Client: The target is a co-chaperone DjlA N-terminal domain-containing protein from Betaproteobacteria, with the sequence: MMRPYPPNSAEAIARLLAMFLVTDGEMDHHEIEALEELNAYEVLGLGRKQFMDVLISYCDDISDEADEQDGTIHLIDKQRIDNLLTDVTDRSRRILACALAIDVTKSDGQISDPEMALLRYMMDSWEITLEDIENEFVRQ

The starting minibinder is: SVEELIDFGLQLLKVIVLRTKDRVSKEKIKDIIVGWAERFKRILKENGVEKNEKIKEKIYKHLEKLLKDNGLSSDVLKKYFN

Predicted structure:
């Protein structure tokens, strides 16, 4: 069981981003640098330390899940994904989370196959379209 | 379906370019679009539809428009879809 965060909180969204960052088993300097260049922390209302604390907590929680199940860390787990998605209920926060997930793509503008599948699943679950995200950018 | 996957990918690429274009050079934008052309070609091959001219034309037209909208030549697409 993942530690709880308040619904629609900055921490709940940051944890979804942490899930994207670890999905392909890589976390590198470019992904962290991309978050800083986009002011993702400021948009969420979190500092860098606070975001990194969420990321570390996420890694600890998925490791604890592995110890309680089969000892294998599952980077992608449908039940975990579904549980994390229930923490964000506001449409504007859902759109923001999807936009930030897209923005953490590597600097080459590519997205890994697992990240693309996760993004598509999250958007389908929340009924958020890429047009919704596109329209939000234009209004900013 | 493979068509749904292509449609999602084309729309996702559009969003990626829109959200990236003010932070990178036109040459980088071209590299992103070319990388996605390679991805679409791989998807078509993996799904056994690399000879489906209707799907290929859809991809070509979307990528061509995306390149032109960003002030870029679409000549590079010929080696991926012609």
């Amino acid at each position: 069981m993942m530690r709880p965060y308040p619904p629609n909180s900055a921490e709940a969204i940051a944890r979804l981003l942490a899930m994207f960052l670890v999905t392909d088993g890589e976390m590198d300097h470019h992904e962290i640098e991309a978050l800083e260049e986009l002011n993702a922390y400021e948009v969420l209302g979190l500092g860098r330390k606070q975001f990194m604390d969420v990321l570390i907590s996420y890694c600890d929680d998925i490791s604890d899940e592995a110890d309680e199940q089969d000892g294998t860390i599952h980077l992608i787990d449908k039940q975990r994904i579904d549980n994390l998605l229930t923490d964000v209920t506001d449409r504007s926060r859902r759109i923001l989370a999807c936009a930030l997930a897209i923005d953490v793509t590597k600097s080459d503008g590519q997205i890994s196959d697992p990240e693309m599948a996760l993004l598509r699943y999250m958007m389908d679950s929340w009924e958020i379209t890429l047009e919704d995200i596109e329209n939000e950018f234009v209004r900013q | 379906s493979v068509e749904e996957l292509i449609d999602f990918g084309l729309q996702l690429l559009k969003v990626i370019v829109l959200r990236t274009k003010d932070r990178v050079s036109k040459e980088k934008i071209k590299d992103i679009i070319v990388g996605w052309a390679e991805r679409f070609k791989r998807i078509l091959k993996e799904n056994g539809v690399e000879k489906n001219e209707k799907i290929k034309e859809k991809i070509y037209k979307h990528l061509e428009k995306l390149l032109k909208d960003n002030g870029l030549s679409s000549d590079v697409l010929k080696k991926y879809f012609n």

Consultant: All structures here, and all verdicts on whether a substitution helps, harms or preserves binding, are computed rather than measured.

Client: What does L5->E do in the binder's first helix?

Consultant: It is predicted to be beneficial and is carried forward. Leucine grazes the target's M116 and R120, while glutamate grazes only R120. No salt bridge appears, but a negative charge near that arginine plausibly offers longer-range attraction. Elsewhere, binder L12 gains contact with target M116, and binder V15 loses target L130.

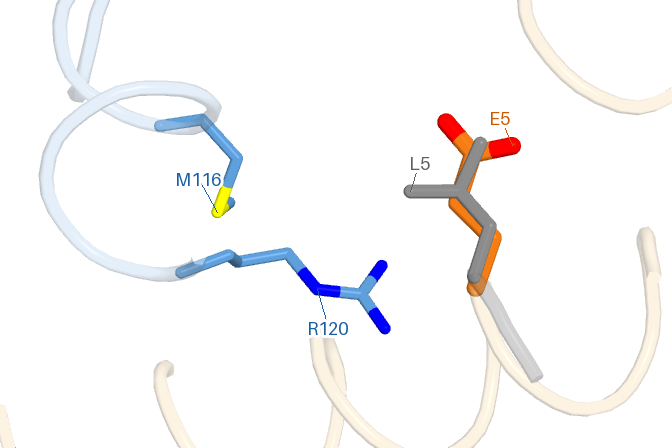
L5->E beside target M116 and R120, with the old side chain gray, the new one orange and target residues blue. Throughout, dashed lines are the polar contacts of just the one model drawn; the description keeps to bonds found in a majority of the models.

Client: How about L12->F, further along that helix?

Consultant: The calculation strongly disfavors it, so L12 stays. Both side chains sit against the target's hydrophobic I102, I111, M116, L119 and L130. With phenylalanine, however, binder K28 loses its packing against target D108, and binder I32 its backbone hydrogen bond to target Q110. The ring may be too bulky, disturbing the fit along the neighboring target loop.

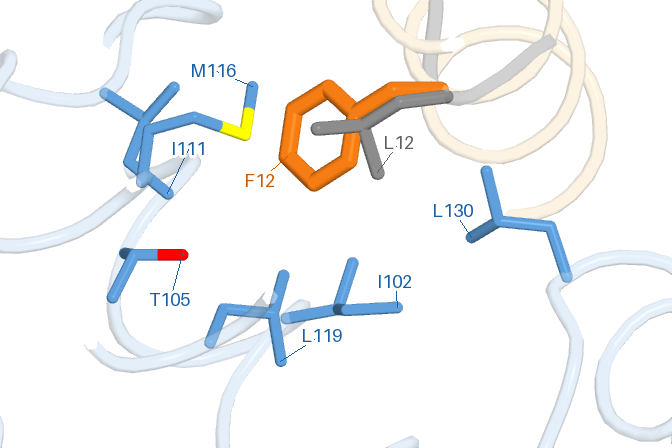
L12->F among target I102, I111, M116, L119 and L130.

Client: And Q11->E, next door?

Consultant: This variant is predicted to be neutral and is not kept. Glutamine and glutamate have similar shapes, and both rest against target L130, so the added charge seems to matter little.

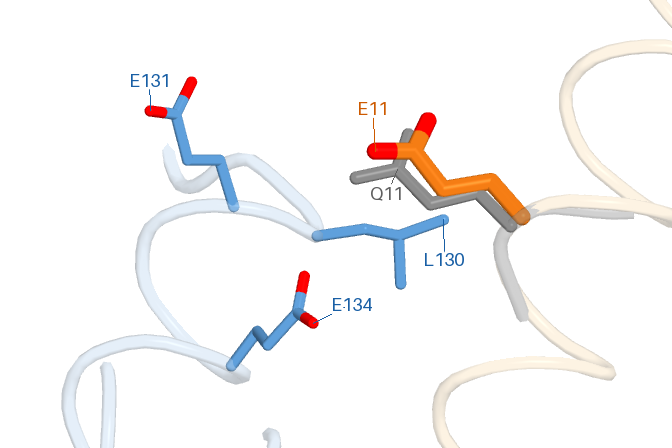
Q11->E near target L130, E131 and E134.

Client: Back at binder position 5, what happens with E5->V?

Consultant: It is disfavored relative to the best design so far. Valine brushes target R120 as glutamate does, but has no charge to attract it, which fits an electrostatic role for E5. Binder K28 also loses its packing against target D108.

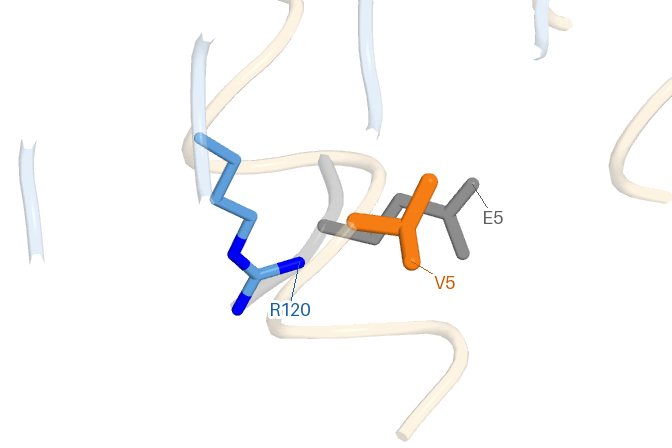
E5->V beside target R120.

Client: What about E5->R?

Consultant: That is predicted to be strongly deleterious, and E5 remains. Arginine puts a positive charge close to target R120, and binder K28 again loosens from target D108. The series suggests that charge governs this position: negative fares best, while uncharged side chains do less well and a positive one does poorly.

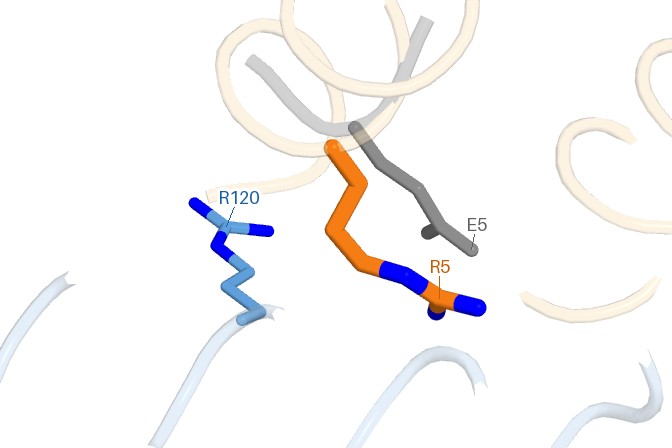
E5->R beside target R120.

Client: How does D31->N fare in the binder's second helix?

Consultant: The prediction is essentially unchanged, so D31 stays. Aspartate and asparagine both only skim target Q110, and removing a charge at such a peripheral site apparently has little effect.

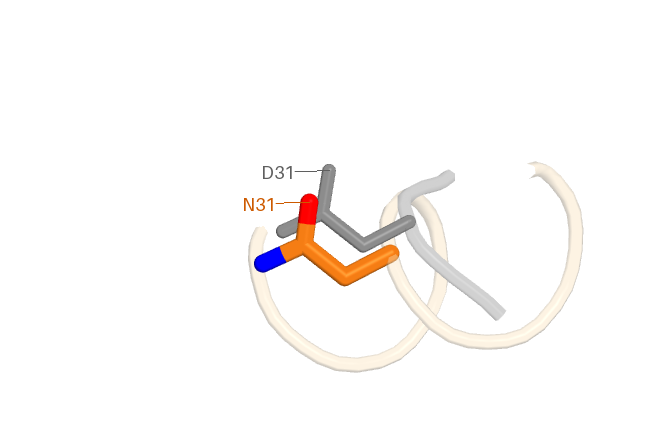
D31->N, with no target residue close enough to be drawn.

Client: What does Q11->G do in the first helix?

Consultant: It comes out neutral in the calculation and is not adopted. Glycine gives up most of the contact with target L130, while binder V15 picks that residue up. This may compensate, or the glutamine may simply contribute little. Glycine often destabilizes helices, but no net cost shows here.

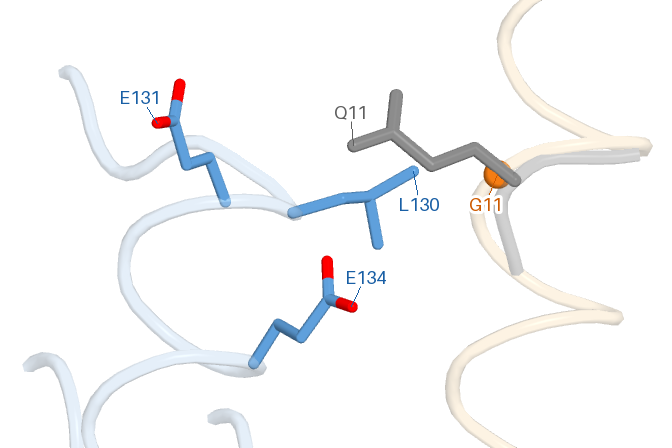
Q11->G near target L130, E131 and E134.

Client: And the charge reversal R19->E, in the same helix?

Consultant: It is predicted to be neutral, and R19 is retained. Arginine forms a salt bridge with target D103 and lies against target F137. Glutamate brings a like charge near D103, yet packs against the target's D103, K106 and F137, while binder V15 gains target E134 and F137. Those contacts and the positive charge of K106 may offset the lost bridge.

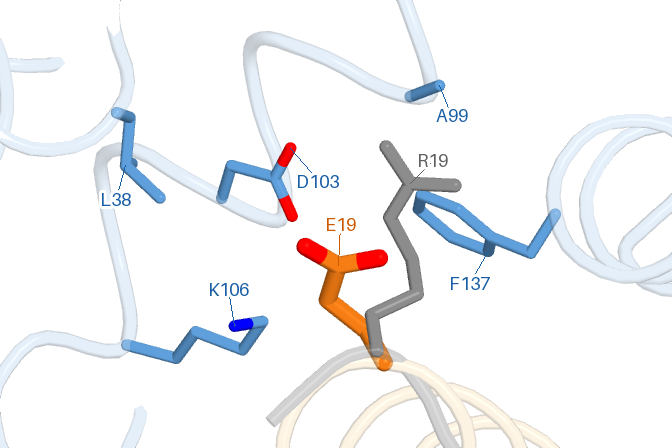
R19->E near target D103, K106 and F137.

Client: What comes of W36->S in the second helix?

Consultant: This substitution is heavily disfavored by the calculation. Tryptophan hydrogen bonds to the backbone of target G109 and covers target I111 and M116, whereas serine makes no lasting contact. Binder I32 and R39 also lose their hydrogen bonds to the target loop. New contacts from binder I16 and T20 evidently do not compensate, suggesting that W36 anchors this helix against the loop.

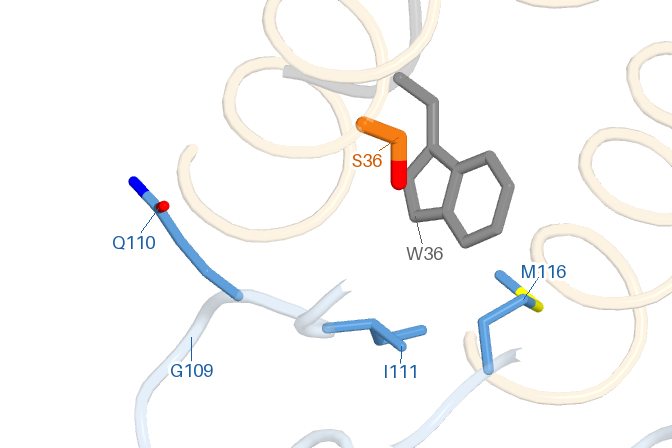
W36->S near target G109, Q110, I111 and M116.

Client: How about R23->H in the first helix?

Consultant: The predicted effect is neutral, so it is left out. Histidine settles against target L38, which arginine only grazes, and binder V15 gains target I102 and E134. More contact does not necessarily make a better design.

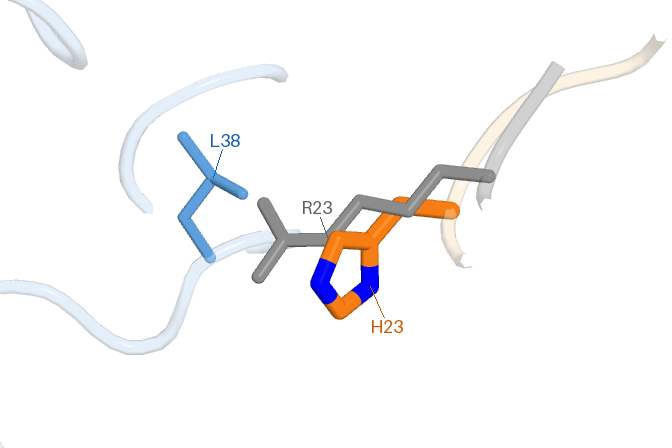
R23->H beside target L38.

Client: And R23->M?

Consultant: The calculation favors it, and M23 joins E5 in the best design so far. Methionine, like arginine, only brushes target L38. Elsewhere, binder V15 gains target F137, and binder R19 hydrogen bonds to target Q140. Binder K14 loses its salt bridge to target E134, while binder Q11 and K28 lose packing against target L130 and D108, respectively. These mixed changes do not clearly explain the gain.

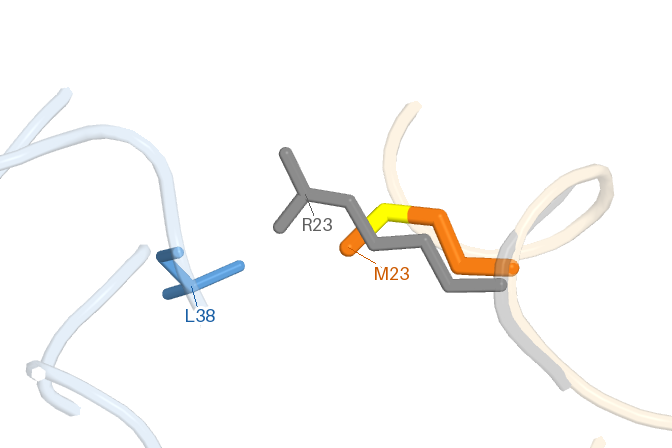
R23->M beside target L38.

Client: What does F8->W do, earlier in that helix?

Consultant: It is predicted to be deleterious, so F8 stays. Phenylalanine lies against the target's M116, R120, M123 and L130, and tryptophan trades M123 for L119. Contacts shift along the helix too: binder K14 regains its salt bridge, but binder V15 and R19 lose target F137. The larger ring may change how the whole helix sits.

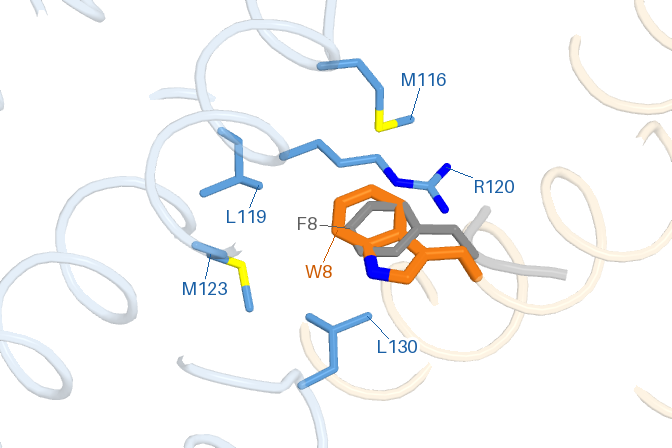
F8->W among target M116, L119, R120, M123 and L130.

Client: What about G35->H in the second helix?

Consultant: The calculation disfavors this variant. Histidine presses against target Q110, which glycine hardly reaches, but the backbone hydrogen bond from binder I32 to Q110 disappears. The added bulk probably obstructs the close approach of helix and loop.

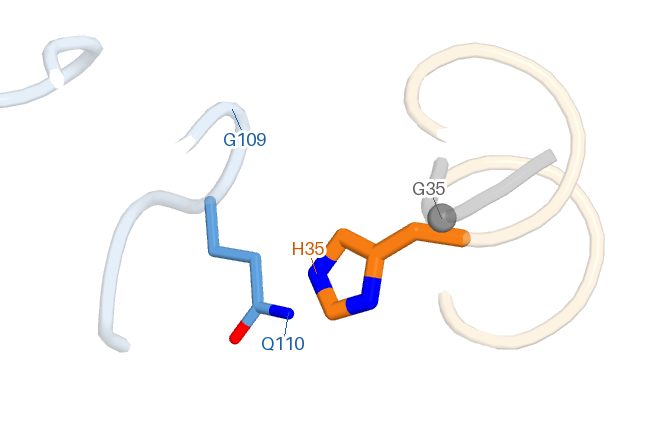
G35->H beside target G109 and Q110.

Client: How does V15->L fare in the first helix?

Consultant: It is predicted to make no appreciable difference, and V15 is kept. Valine touches target F137, whereas leucine reaches the target's L130, I133 and E134 instead. One patch of packing seems to be worth about as much as the other.

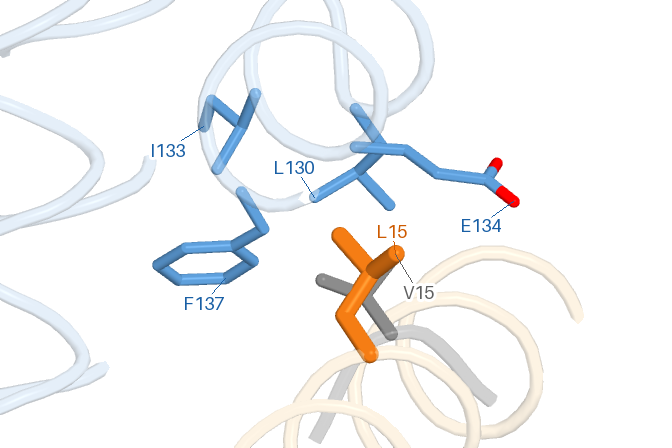
V15->L near target L130, I133, E134 and F137.

Client: Returning to binder position 19, what of R19->L?

Consultant: A strongly deleterious effect is predicted. Leucine keeps target F137 and adds target I102, but forfeits the salt bridge to target D103 and the hydrogen bond to target Q140. Since glutamate is tolerated here, albeit in the design without M23, the lost bridge alone is an unlikely explanation. The site more probably prefers a charged or polar tip for its partly polar surroundings.

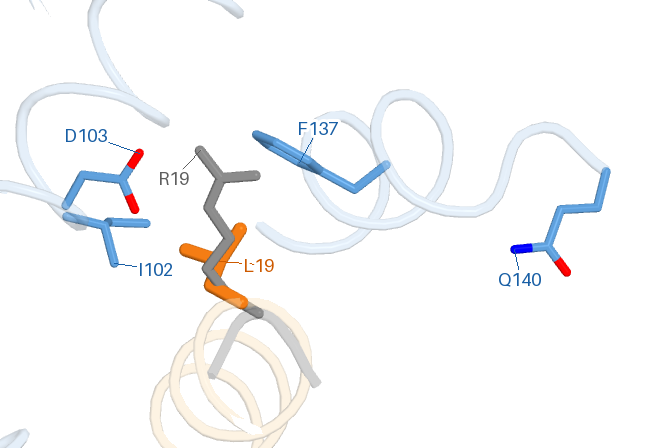
R19->L near target I102, D103, F137 and Q140.

Client: And R39->S in the second helix?

Consultant: It is sharply disfavored by the calculation. Arginine packs against target I111, hydrogen bonds to its backbone and forms a salt bridge with target D113. Serine replaces all this with a hydrogen bond to the backbone of target G109. Among other shifts, binder L12 loses target M116 and binder I32 loses target G109. Serine appears to lack the reach and charge that suit this site.

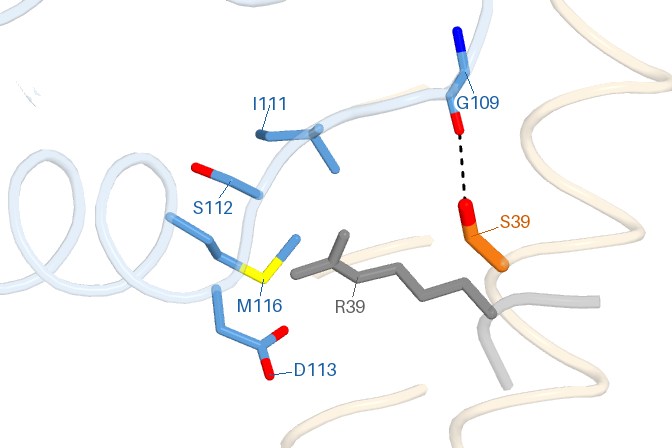
R39->S near target G109, I111 and D113.

Client: What happens with K28->S, earlier in that helix?

Consultant: This is predicted to be deleterious, so K28 stays. Lysine only skims the target's S107 and D108, and serine has no persistent contact, though binder Q11 regains target L130. Such light contacts explain little, but lost attraction to the negative D108 is a plausible cause.

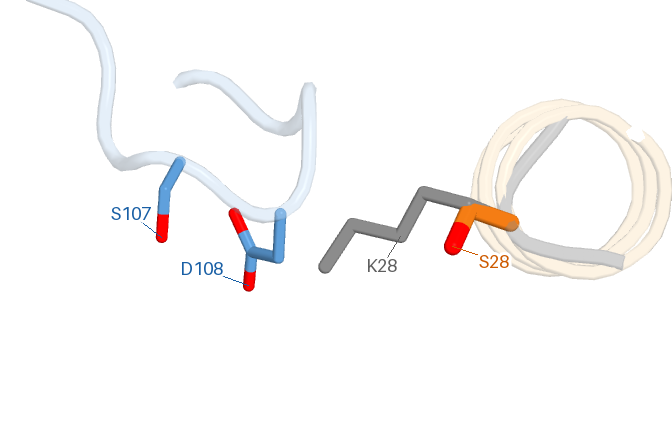
K28->S near target S107 and D108.

Client: How about R39->T?

Consultant: The calculation disfavors it, and R39 remains. Threonine merely grazes target Q110, giving up arginine's hold on target I111 and D113, and binder E46 now lies near the like-charged D113. The penalty is smaller than with serine, for reasons the contacts leave unclear, but both variants suggest that a short hydroxyl side chain cannot replace arginine.

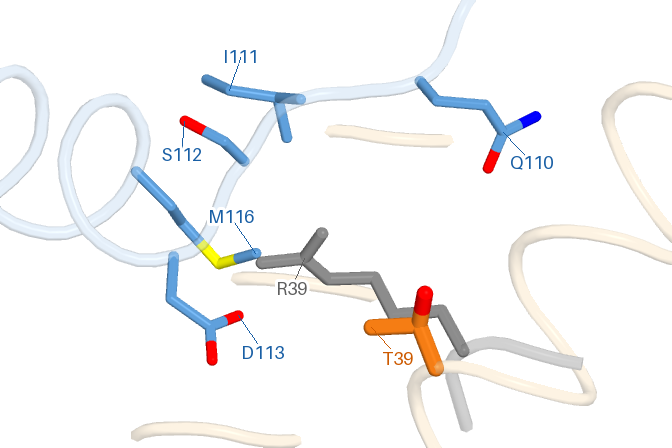
R39->T near target Q110, I111 and D113.

Client: Which design is best overall?

Consultant: The one carrying L5->E and R23->M, which the calculation strongly favors over the start and whose interface is predicted with confidence. Its sequence is: SVEEEIDFGLQLLKVIVLRTKDMVSKEKIKDIIVGWAERFKRILKENGVEKNEKIKEKIYKHLEKLLKDNGLSSDVLKKYFN

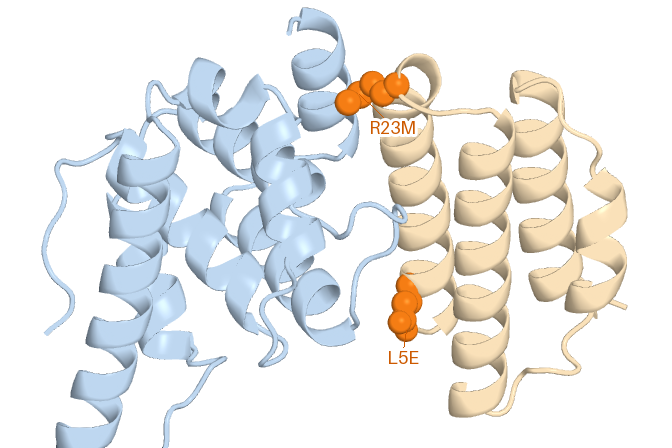
The final complex, with the target pale blue, the binder pale orange and the side chains from L5->E and R23->M as orange spheres.

Client: So what does this target want from a binder?

Consultant: The predictions favor a closely fitted hydrophobic center, with binder F8 and L12 covering the target surface formed by I102, M116, L119, M123 and L130. Along the target loop from G109 to I111, they favor binder W36 and R39, large side chains that combine packing with hydrogen bonds to the target's backbone. Binder I32 adds its own backbone hydrogen bond, apparently helped by the room that binder G35 leaves.

Around that center, they favor complementary charges: binder E5 near target R120, binder K28 near target D108, and binder R39 at target D113, which the untested binder R42 also engages. Binder position 19 does better with a charged side chain than with leucine, and position 23 does best with methionine among those tried. Binder positions 11, 15 and 31 tolerate the substitutions examined.

The predictions argue against larger rings at binder positions 8 and 12, bulk at 35, short side chains at 28, 36 and 39, and a positive charge facing the target's R120.